Scientist: The target is a DUF4435 domain-containing protein from Pseudomonas.

Target sequence: MTFTRTNSGRSNLHAFLGVNVVVYTEGGEFDKEKKQSSCSIDAVFWKGFFSRFLPDLTYEIRPLGSKDNLLPHAQDVASSKISNTIVVMDRDHDHHRRCLIEHPCVIYTFGYSWENDAWRAEAVISKLERISVRGVSAETAEAIRSKCRNFFADFNRLIFVDVLCSLQRVQGIHREKFWGFVDARDLNRVKVKREVFKKLILTIKEGRVKKFKYSGGDRVVAERDCYGKLWAKFLYDVFCNCFREVTGQKNLTRDMADVLVAEHFQYTDLNRDTEIRDYYQAKAHTLAQVLS

Starting minibinder sequence: MEDFEDDFEDFKDLLDLVYLDSLEDFAEDNIEAIKERHYNRGIERYKETGDEEEYKEYLEKLDEFLELLEDEFIKRFFERAENGESDDDEE

The predicted pose of the binder on its target:
């Protein structure tokens, strides 16, 4: 307890816990009555990252809820005020906003959030294969991949607006009602509802939001920059559609599917997602060097 | 095609969202995203049909469409530049 009140105390917490490092992450619901965070799906994802890319590292993960709770720790790590500490967090649009905290022990997701990096076609295919007596046909696997490509083929326009709004810290995609933008009547051709998209653009143009500066830099990429819950909801619907076809059973809950997918990040075949693979390999390599 | 018409209208609406000094960078990024979108659609269609003639025709139409987007960006850039810096005053 005294270790967490000073820079020295926070730097020594790992030794008190008997691990190499303490890892702070997003997520979890802080239960005021229990004085603890619940299990965090973010933490499940990051455990997969460490198991996959840094299997020799011993650590204690502590979910802190919101990103705002993480940022002071990340700043203290980056300024060398604390040591033996790793902070992991969702990227959001911070690379577009030029506000990434740059330090080997501060690691962002590759995409907007863990959902972008874990909810992959290959993860869905693999989970369906594990639960199917007959396996998943090559045709079904390719259909899943095609649905993912077709989704992003249409959603770039919405993601550009969401990034622009994020640069001015105003709401683009409604974070609670995001599915209202989506016409998913045919999972083979999911598209943005044009009338809803036009209403969003009109609201912005009518002076509710100033014109945006767009300074260049990283290009907007829908797969990377998409609001993670939007992407995860789409892939969950694809998974459920295939799950019913393969098993004949009622669908898993969204929460159960999220946990399975987050846990699966340790194993996902990333040979079709080489940017994600290479990003995490490089981050793990740099981290290992600093910790050695 | 309907997809090209929708993309063109949305491209125009998107260009209206940014300051003039951002217009070139934003237009370039949007055109590249549209190009990648339609190349991916064309490849998937070709894989499904094997119809090489349909695919070649699609690529020719896509090249024409990309030129149309570039022309629209150029038109808007000069129109806004000629109307003065009212769009830029908010920087």
């Amino acid at each position: 307890m005294t270790f967490t009140r000073t820079n020295s105390g926070r730097s020594n917490l790992h030794a008190f816990l008997g691990v190499n490092v303490v890892v702070y992450t997003e997520g979890g619901e802080f239960d005021k009555e229990k004085k603890q965070s619940s299990c965090s799906i973010d933490a499940v994802f990051w455990k997969g990252f460490f198991s996959r890319f840094l299997p020799d590292l011993t650590y204690e993960i502590r979910p802190l809820g919101s990103k705002d709770n993480l940022l002071p720790h990340a700043q203290d790590v980056a300024s060398s005020k604390i040591s033996n500490t790793i902070v992991v967090m969702d990227r959001d649009h911070d690379h577009h906003r030029r506000c990434l905290i740059e330090h080997p022990c501060v690691i962002y997701t590759f995409g907007y959030s863990w959902e972008n990096d874990a909810w992959r076609a290959e993860a869905v295919i693999s989970k369906l294969e594990r639960i199917s007596v007959r396996g998943v046909s090559a045709e079904t696997a390719e259909a899943i991949r095609s649905k993912c490509r077709n989704f992003f083929a249409d959603f770039n326009r919405l993601i550009f607006v969401d990034v622009l709004c994020s640069l001015q810290r105003v709401q683009g995609i409604h974070r609670e009602k995001f599915w209202g933008f989506v016409d998913a009547r045919d999972l083979n051709r999911v598209k943005v509802k044009r009338e809803v998209f036009k209403k969003l653009i009109l609201t912005i143009k009518e002076g509710r939001v100033k014109k945006f500066k767009y300074s260049g830099g990283d290009r907007v990429v829908a797969e990377r920059d998409c609001y993670g819950k939007l992407w995860a909801k789409f892939l969950y619907d694809v998974f459920c559609n295939c799950f019913r076809e393969v098993t004949g059973q009622k669908n898993l809950t969204r929460d159960m599917a999220d946990v399975l997918v987050a846990e699966h990040f340790q194993y996902t075949d990333l040979n079709r997602d080489t940017e994600i693979r290479d990003y995490y390999q490089a981050k793990a390599h740099t981290l290992a060097q600093v910790l050695s | 095609m309907e997809d090209f018409e929708d993309d063109f209208e949305d491209f125009k609406d998107l260009l209206d969202l940014v300051y003039l000094d951002s217009l070139e960078d934003f237009a370039e990024d949007n055109i590249e995203a549209i190009k990648e979108r339609h190349y991916n659609r064309g490849i998937e269609r070709y894989k499904e049909t094997g119809d090489e003639e349909e695919y070649k025709e699609y690529l020719e139409k896509l090249d024409e469409f990309l030129e149309l987007l570039e022309d629209e960006f150029i038109k808007r850039f000069f129109e806004r530049a000629e109307n003065g810096e009212s769009d830029d005053d908010e920087e």

Colleague: All the structures, and every gain, loss or neutral effect, are computed rather than measured.

Scientist: How does V18D in the binder affect affinity?

Colleague: Predicted affinity falls sharply, so the starting design remains our reference. Val18, in a binder loop, rests against the target's Leu164 and Phe212. With aspartate, no reliable binding pose emerges, probably because burying a charge against these hydrophobic residues is costly.

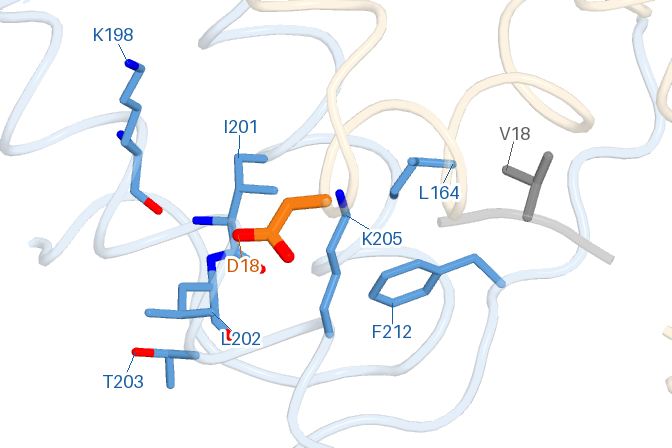
V18D overlaid on the earlier pose near target Leu164 and Phe212, with the old side chain gray, the new orange and target residues blue. Each close-up shows one of several predicted models, with close polar atoms joined by dashes; a bond that most other predictions lack is treated as absent in the text.

Scientist: Does the D29Y mutant gain or lose affinity against the reference?

Colleague: Neither, by prediction, and it is not kept. Asp29, in the binder's second helix, touches target Phe160 and Arg219 and hydrogen-bonds to Tyr214. Tyrosine retains only a packing contact with Tyr214, but binder Asp25 gains a salt bridge to Arg219, which may compensate.

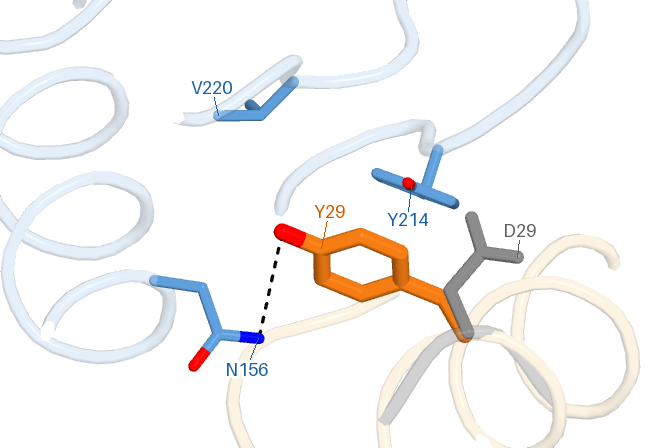
D29Y near target Asn156 and Tyr214, with the old binder overlaid on the new pose.

Scientist: Does binding go down with Y19M, D25Y and D29F?

Colleague: Yes, predicted binding drops steeply, leaving no trustworthy pose, and the reference stands. The binder's loop residue Tyr19 normally lies along target Lys211 through Lys213, while Asp25 and Asp29 meet Tyr214. Disturbing that whole stretch may be too much, but no single mutation can be blamed.

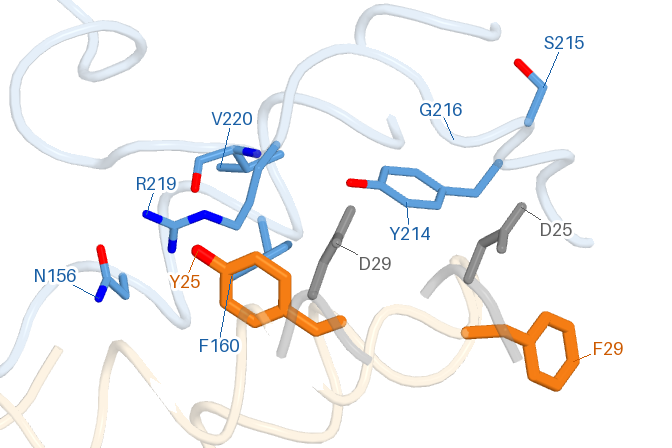
D29F and D25Y overlaid on the earlier pose near target Phe160, Tyr214 and Arg219.

Scientist: What is the effect of L14I, L17K and E44M?

Colleague: Predicted affinity decreases greatly, so none is kept. In the binder's first helix, Ile14 adds contacts with target Phe160 and Ile201, but Lys17 brings a charge against hydrophobic Leu164 and Ile204. Met44, in the second helix, gives up glutamate's salt bridge to target Arg149. The pose shifts and binder Asp16 loses target Lys205. The lysine is a plausible cause, though it is not tested alone.

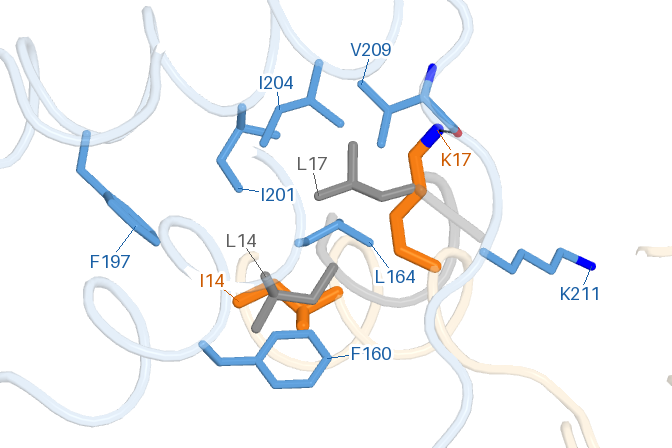
L17K and L14I near target Phe160, Leu164, Ile201 and Ile204.

Scientist: Does M1L with R41Y gain or lose affinity?

Colleague: It gains predicted affinity and becomes the reference. Binder position 1 has no lasting target contact either way. In the second helix, Tyr41 lies against target Arg189, while binder Arg37 takes over Arg41's salt bridge to target Asp154. Removing a positive charge may suit this arginine-rich surface, though the two mutations are not separated.

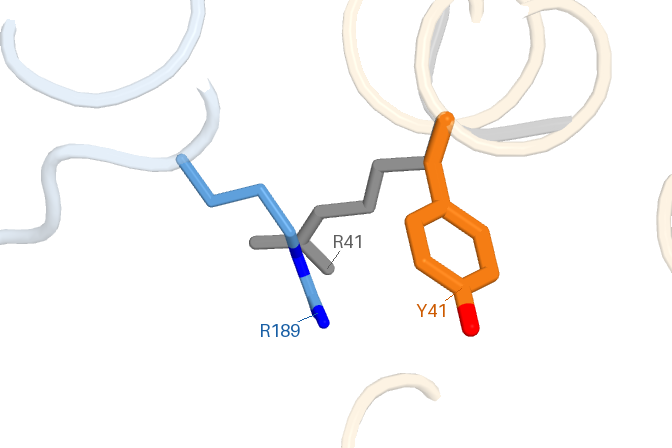
R41Y beside target Arg189, with the old binder overlaid on the new pose.

Scientist: Do D13A, L14M and Y41W weaken binding?

Colleague: No, predicted binding stays level, and the reference is unchanged. In the first helix, Ala13 forfeits salt bridges to target Lys198 and Lys205, while Met14 extends beyond Phe160 to Arg157, Val161 and Phe197. Binder Trp41 only grazes Arg189. Added hydrophobic contact may offset the lost charge pairing.

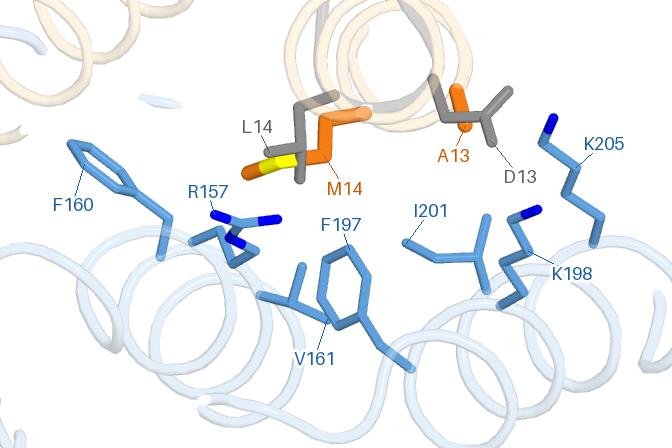
L14M and D13A near target Phe160, Val161, Phe197 and Lys205.

Scientist: What does D10E do to affinity?

Colleague: Predicted affinity increases, and this mutant is the new reference. Glu10, in the first helix, keeps aspartate's salt bridges to target Arg157 and Arg194 and its contact with Phe197. It loses Lys198 but now packs against Arg157, and binder Asp7 pairs with Arg194. The longer side chain probably fits this site better while preserving the charge.

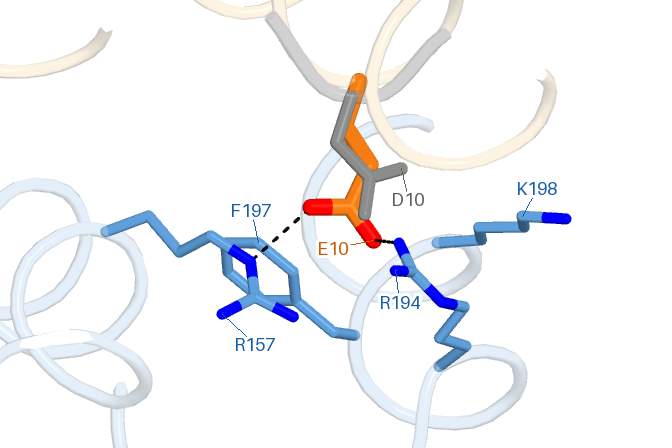
D10E among target Arg157, Arg194, Phe197 and Lys198.

Scientist: Does the mutant with N30Q, E36Q and D87E gain or lose?

Colleague: It gains in predicted affinity, so all three join the reference. In the second helix, Asn30 only brushes target Asn156, whereas the longer Gln30 hydrogen-bonds to it. Gln36 loosens contact with target Ala153, and position 87, in the binder's tail, stays clear of the target. The hydrogen bond is a likely contributor, but is not isolated.

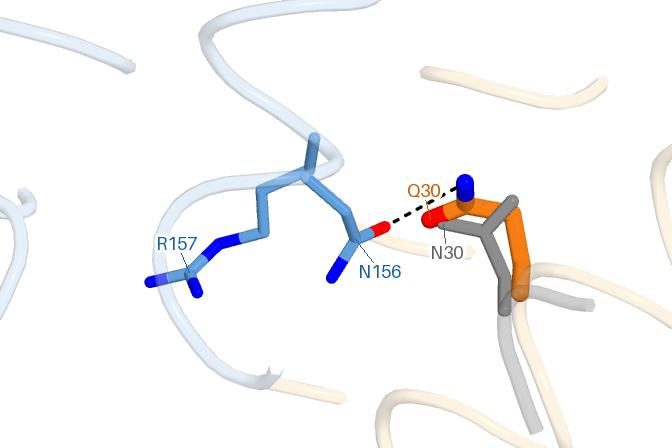
N30Q beside target Asn156 and Arg157.

Scientist: Does binding drop with E2F and E90D?

Colleague: No, it is predicted to hold steady, and neither is kept. Both sit near the binder's ends, with no persistent target contact beforehand. Phe2 still has none, and Asp90 merely skims target Lys210.

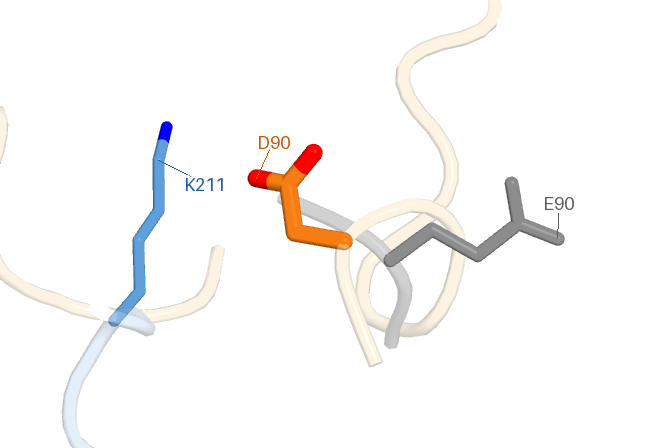
E90D near target Lys211.

Scientist: How do D6E, Y19T and Y41R affect affinity?

Colleague: There is no discernible predicted effect, so the reference stays. Glu6, in the first helix, preserves the salt bridge to target Arg194. Thr19 loses packing against target Phe212 but keeps the backbone hydrogen bond to it, which needs no aromatic ring. Arg41 trades the Arg189 contact for a salt bridge to Asp154, close to the like-charged Arg194. Tyrosine at 41 therefore looks dispensable here.

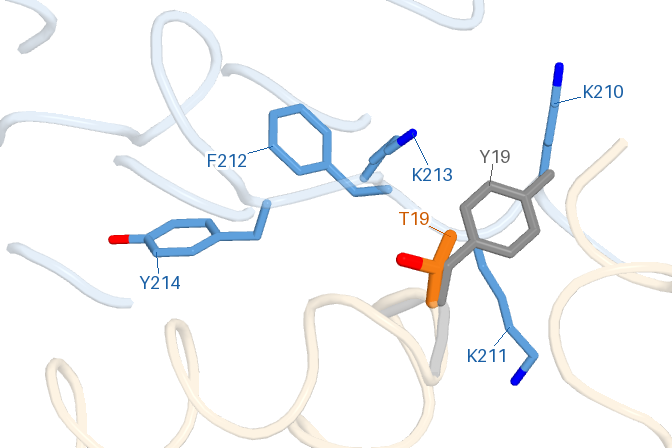
Y19T alongside target Lys211, Phe212 and Lys213.

Scientist: Is affinity gained or lost with L17Q, Y19E and A33V?

Colleague: Predicted affinity is conserved, and none carries forward. Binder Gln17 keeps target Leu164 but loses Phe160 and Lys205, and Glu19 lies against Lys211 and Lys213. Both retain their backbone hydrogen bonds to Phe212. Val33, in the second helix, sits more snugly against target Ala153 and Asn156 than alanine does. So position 17 can accept an uncharged polar residue, at least in this combination.

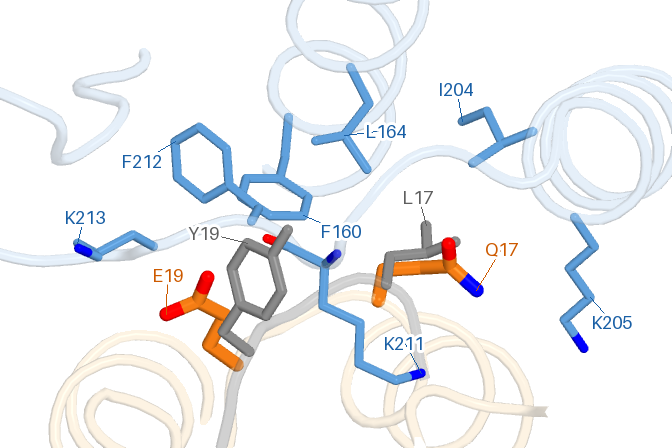
L17Q and Y19E near target Leu164, Lys211, Phe212 and Lys213.

Scientist: Does E10F reduce binding?

Colleague: No, predicted binding is about level, and Glu10 stays. Phenylalanine cannot form the salt bridges to target Arg157 and Arg194, but it lies against both, as well as Phe197 and Lys198. Binder Asp7 switches from Arg194 to Arg157. Packing apparently can substitute for charge here.

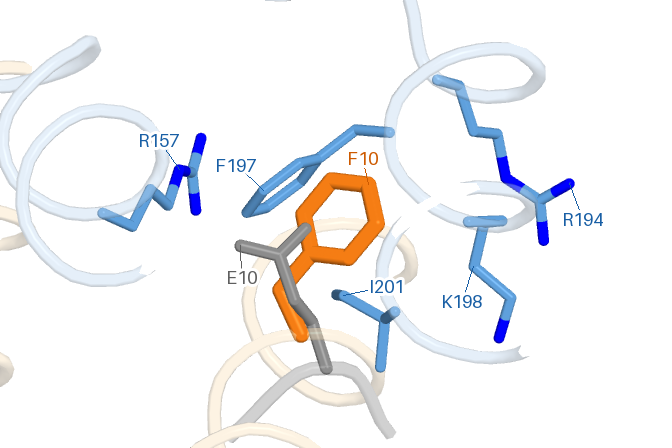
E10F among target Arg157, Arg194, Phe197 and Lys198.

Scientist: What is the effect of L14F, A33K and Y41Q?

Colleague: Predicted affinity falls a long way, and the reference holds. Binder Phe14 reaches beyond target Arg157 to Val161, Phe197 and Ile201. Lys33 presses against target Asn156, which loses its hydrogen bond from binder Gln30, and Gln41 lets go of Arg189. Crowding by the ring, or a new positive charge near Arg157, could be responsible, but their effects cannot be separated.

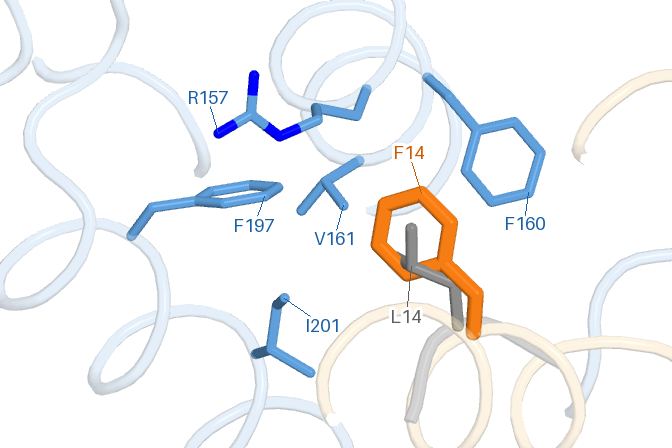
L14F among target Arg157, Val161, Phe197 and Ile201.

Scientist: Does the mutant with D3T, Y19D and S22Q gain or lose?

Colleague: It loses predicted affinity and is set aside. Thr3, early in the first helix, drops a faint contact with target Arg194. Asp19 keeps the backbone bond to target Phe212 but no longer packs against it or Lys211. Gln22, in the same loop, retains serine's hydrogen bond to the target's Tyr214 backbone and adds contact with Lys213. However, binder Phe26 loses its contact with Tyr214, and Asp29 its hydrogen bond there. That loosening may explain the decline.

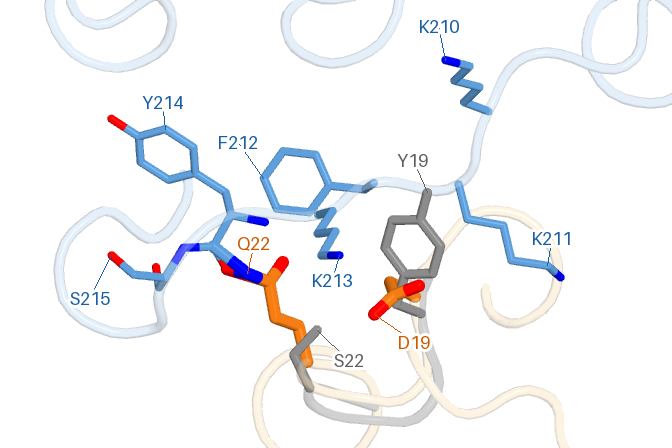
Y19D and S22Q along target Lys211 through Tyr214.

Scientist: Does binding go down with L68E and E90D?

Colleague: No, the prediction stays level, and neither is kept. Position 68, in the binder's third helix, has no steady target contact before or after, and Asp90 again only brushes target Lys210.

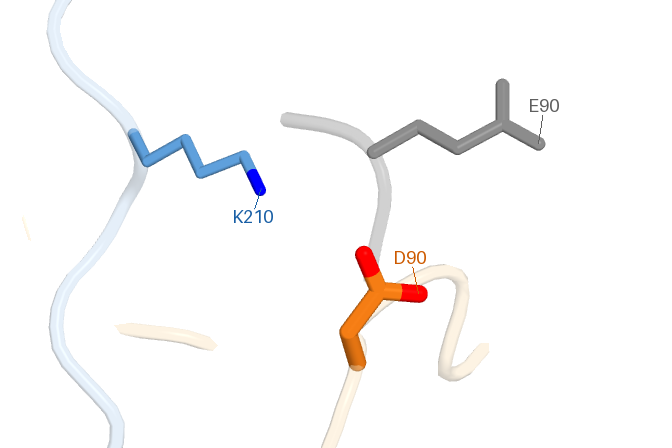
E90D near target Lys210, with the old binder overlaid on the new pose.

Scientist: Which design is best overall?

Colleague: The one carrying M1L, D10E, N30Q, E36Q, R41Y and D87E. It is predicted to bind far better than the start, with a confidently modelled interface.

Final sequence: LEDFEDDFEEFKDLLDLVYLDSLEDFAEDQIEAIKQRHYNYGIERYKETGDEEEYKEYLEKLDEFLELLEDEFIKRFFERAENGESEDDEE

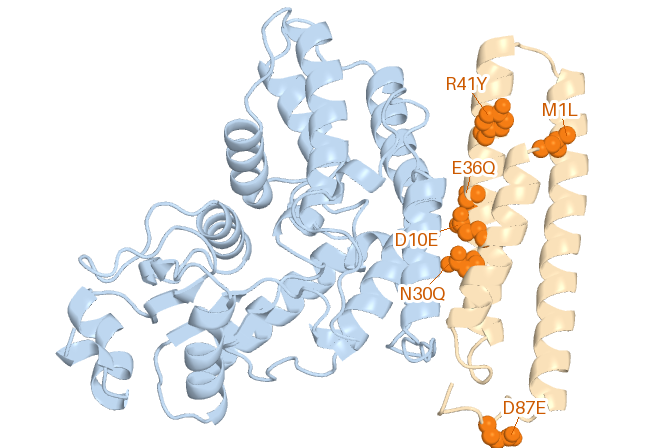
The final complex, with the target pale blue, the binder pale orange and side chains that differ from the start as orange spheres.

Scientist: What does this target want from a binder?

Colleague: The predictions favor an acidic first helix, with positions 6, 7, 10, 13 and 16 facing target Arg157, Arg194 and Lys205. At 10, glutamate does better than aspartate, and phenylalanine about matches glutamate. They also favor hydrophobic binder residues at 14, 17, 18 and 26, around target Arg157, Phe160 and Leu164.

The backbone at binder positions 17 and 19 bonds to target Phe212, with some freedom in the side chains, while Ser22, Asp25, Phe26 and Asp29 hold target Tyr214. Further along, the best design places Gln30 at target Asn156, Arg37 at Asp154 and Tyr41 against Arg189.

The clearest thing to avoid is aspartate at binder position 18. Lysine at 17 or 33, phenylalanine at 14, and changing several residues around target Tyr214 at once are also suspect, though that evidence comes only from combined mutations.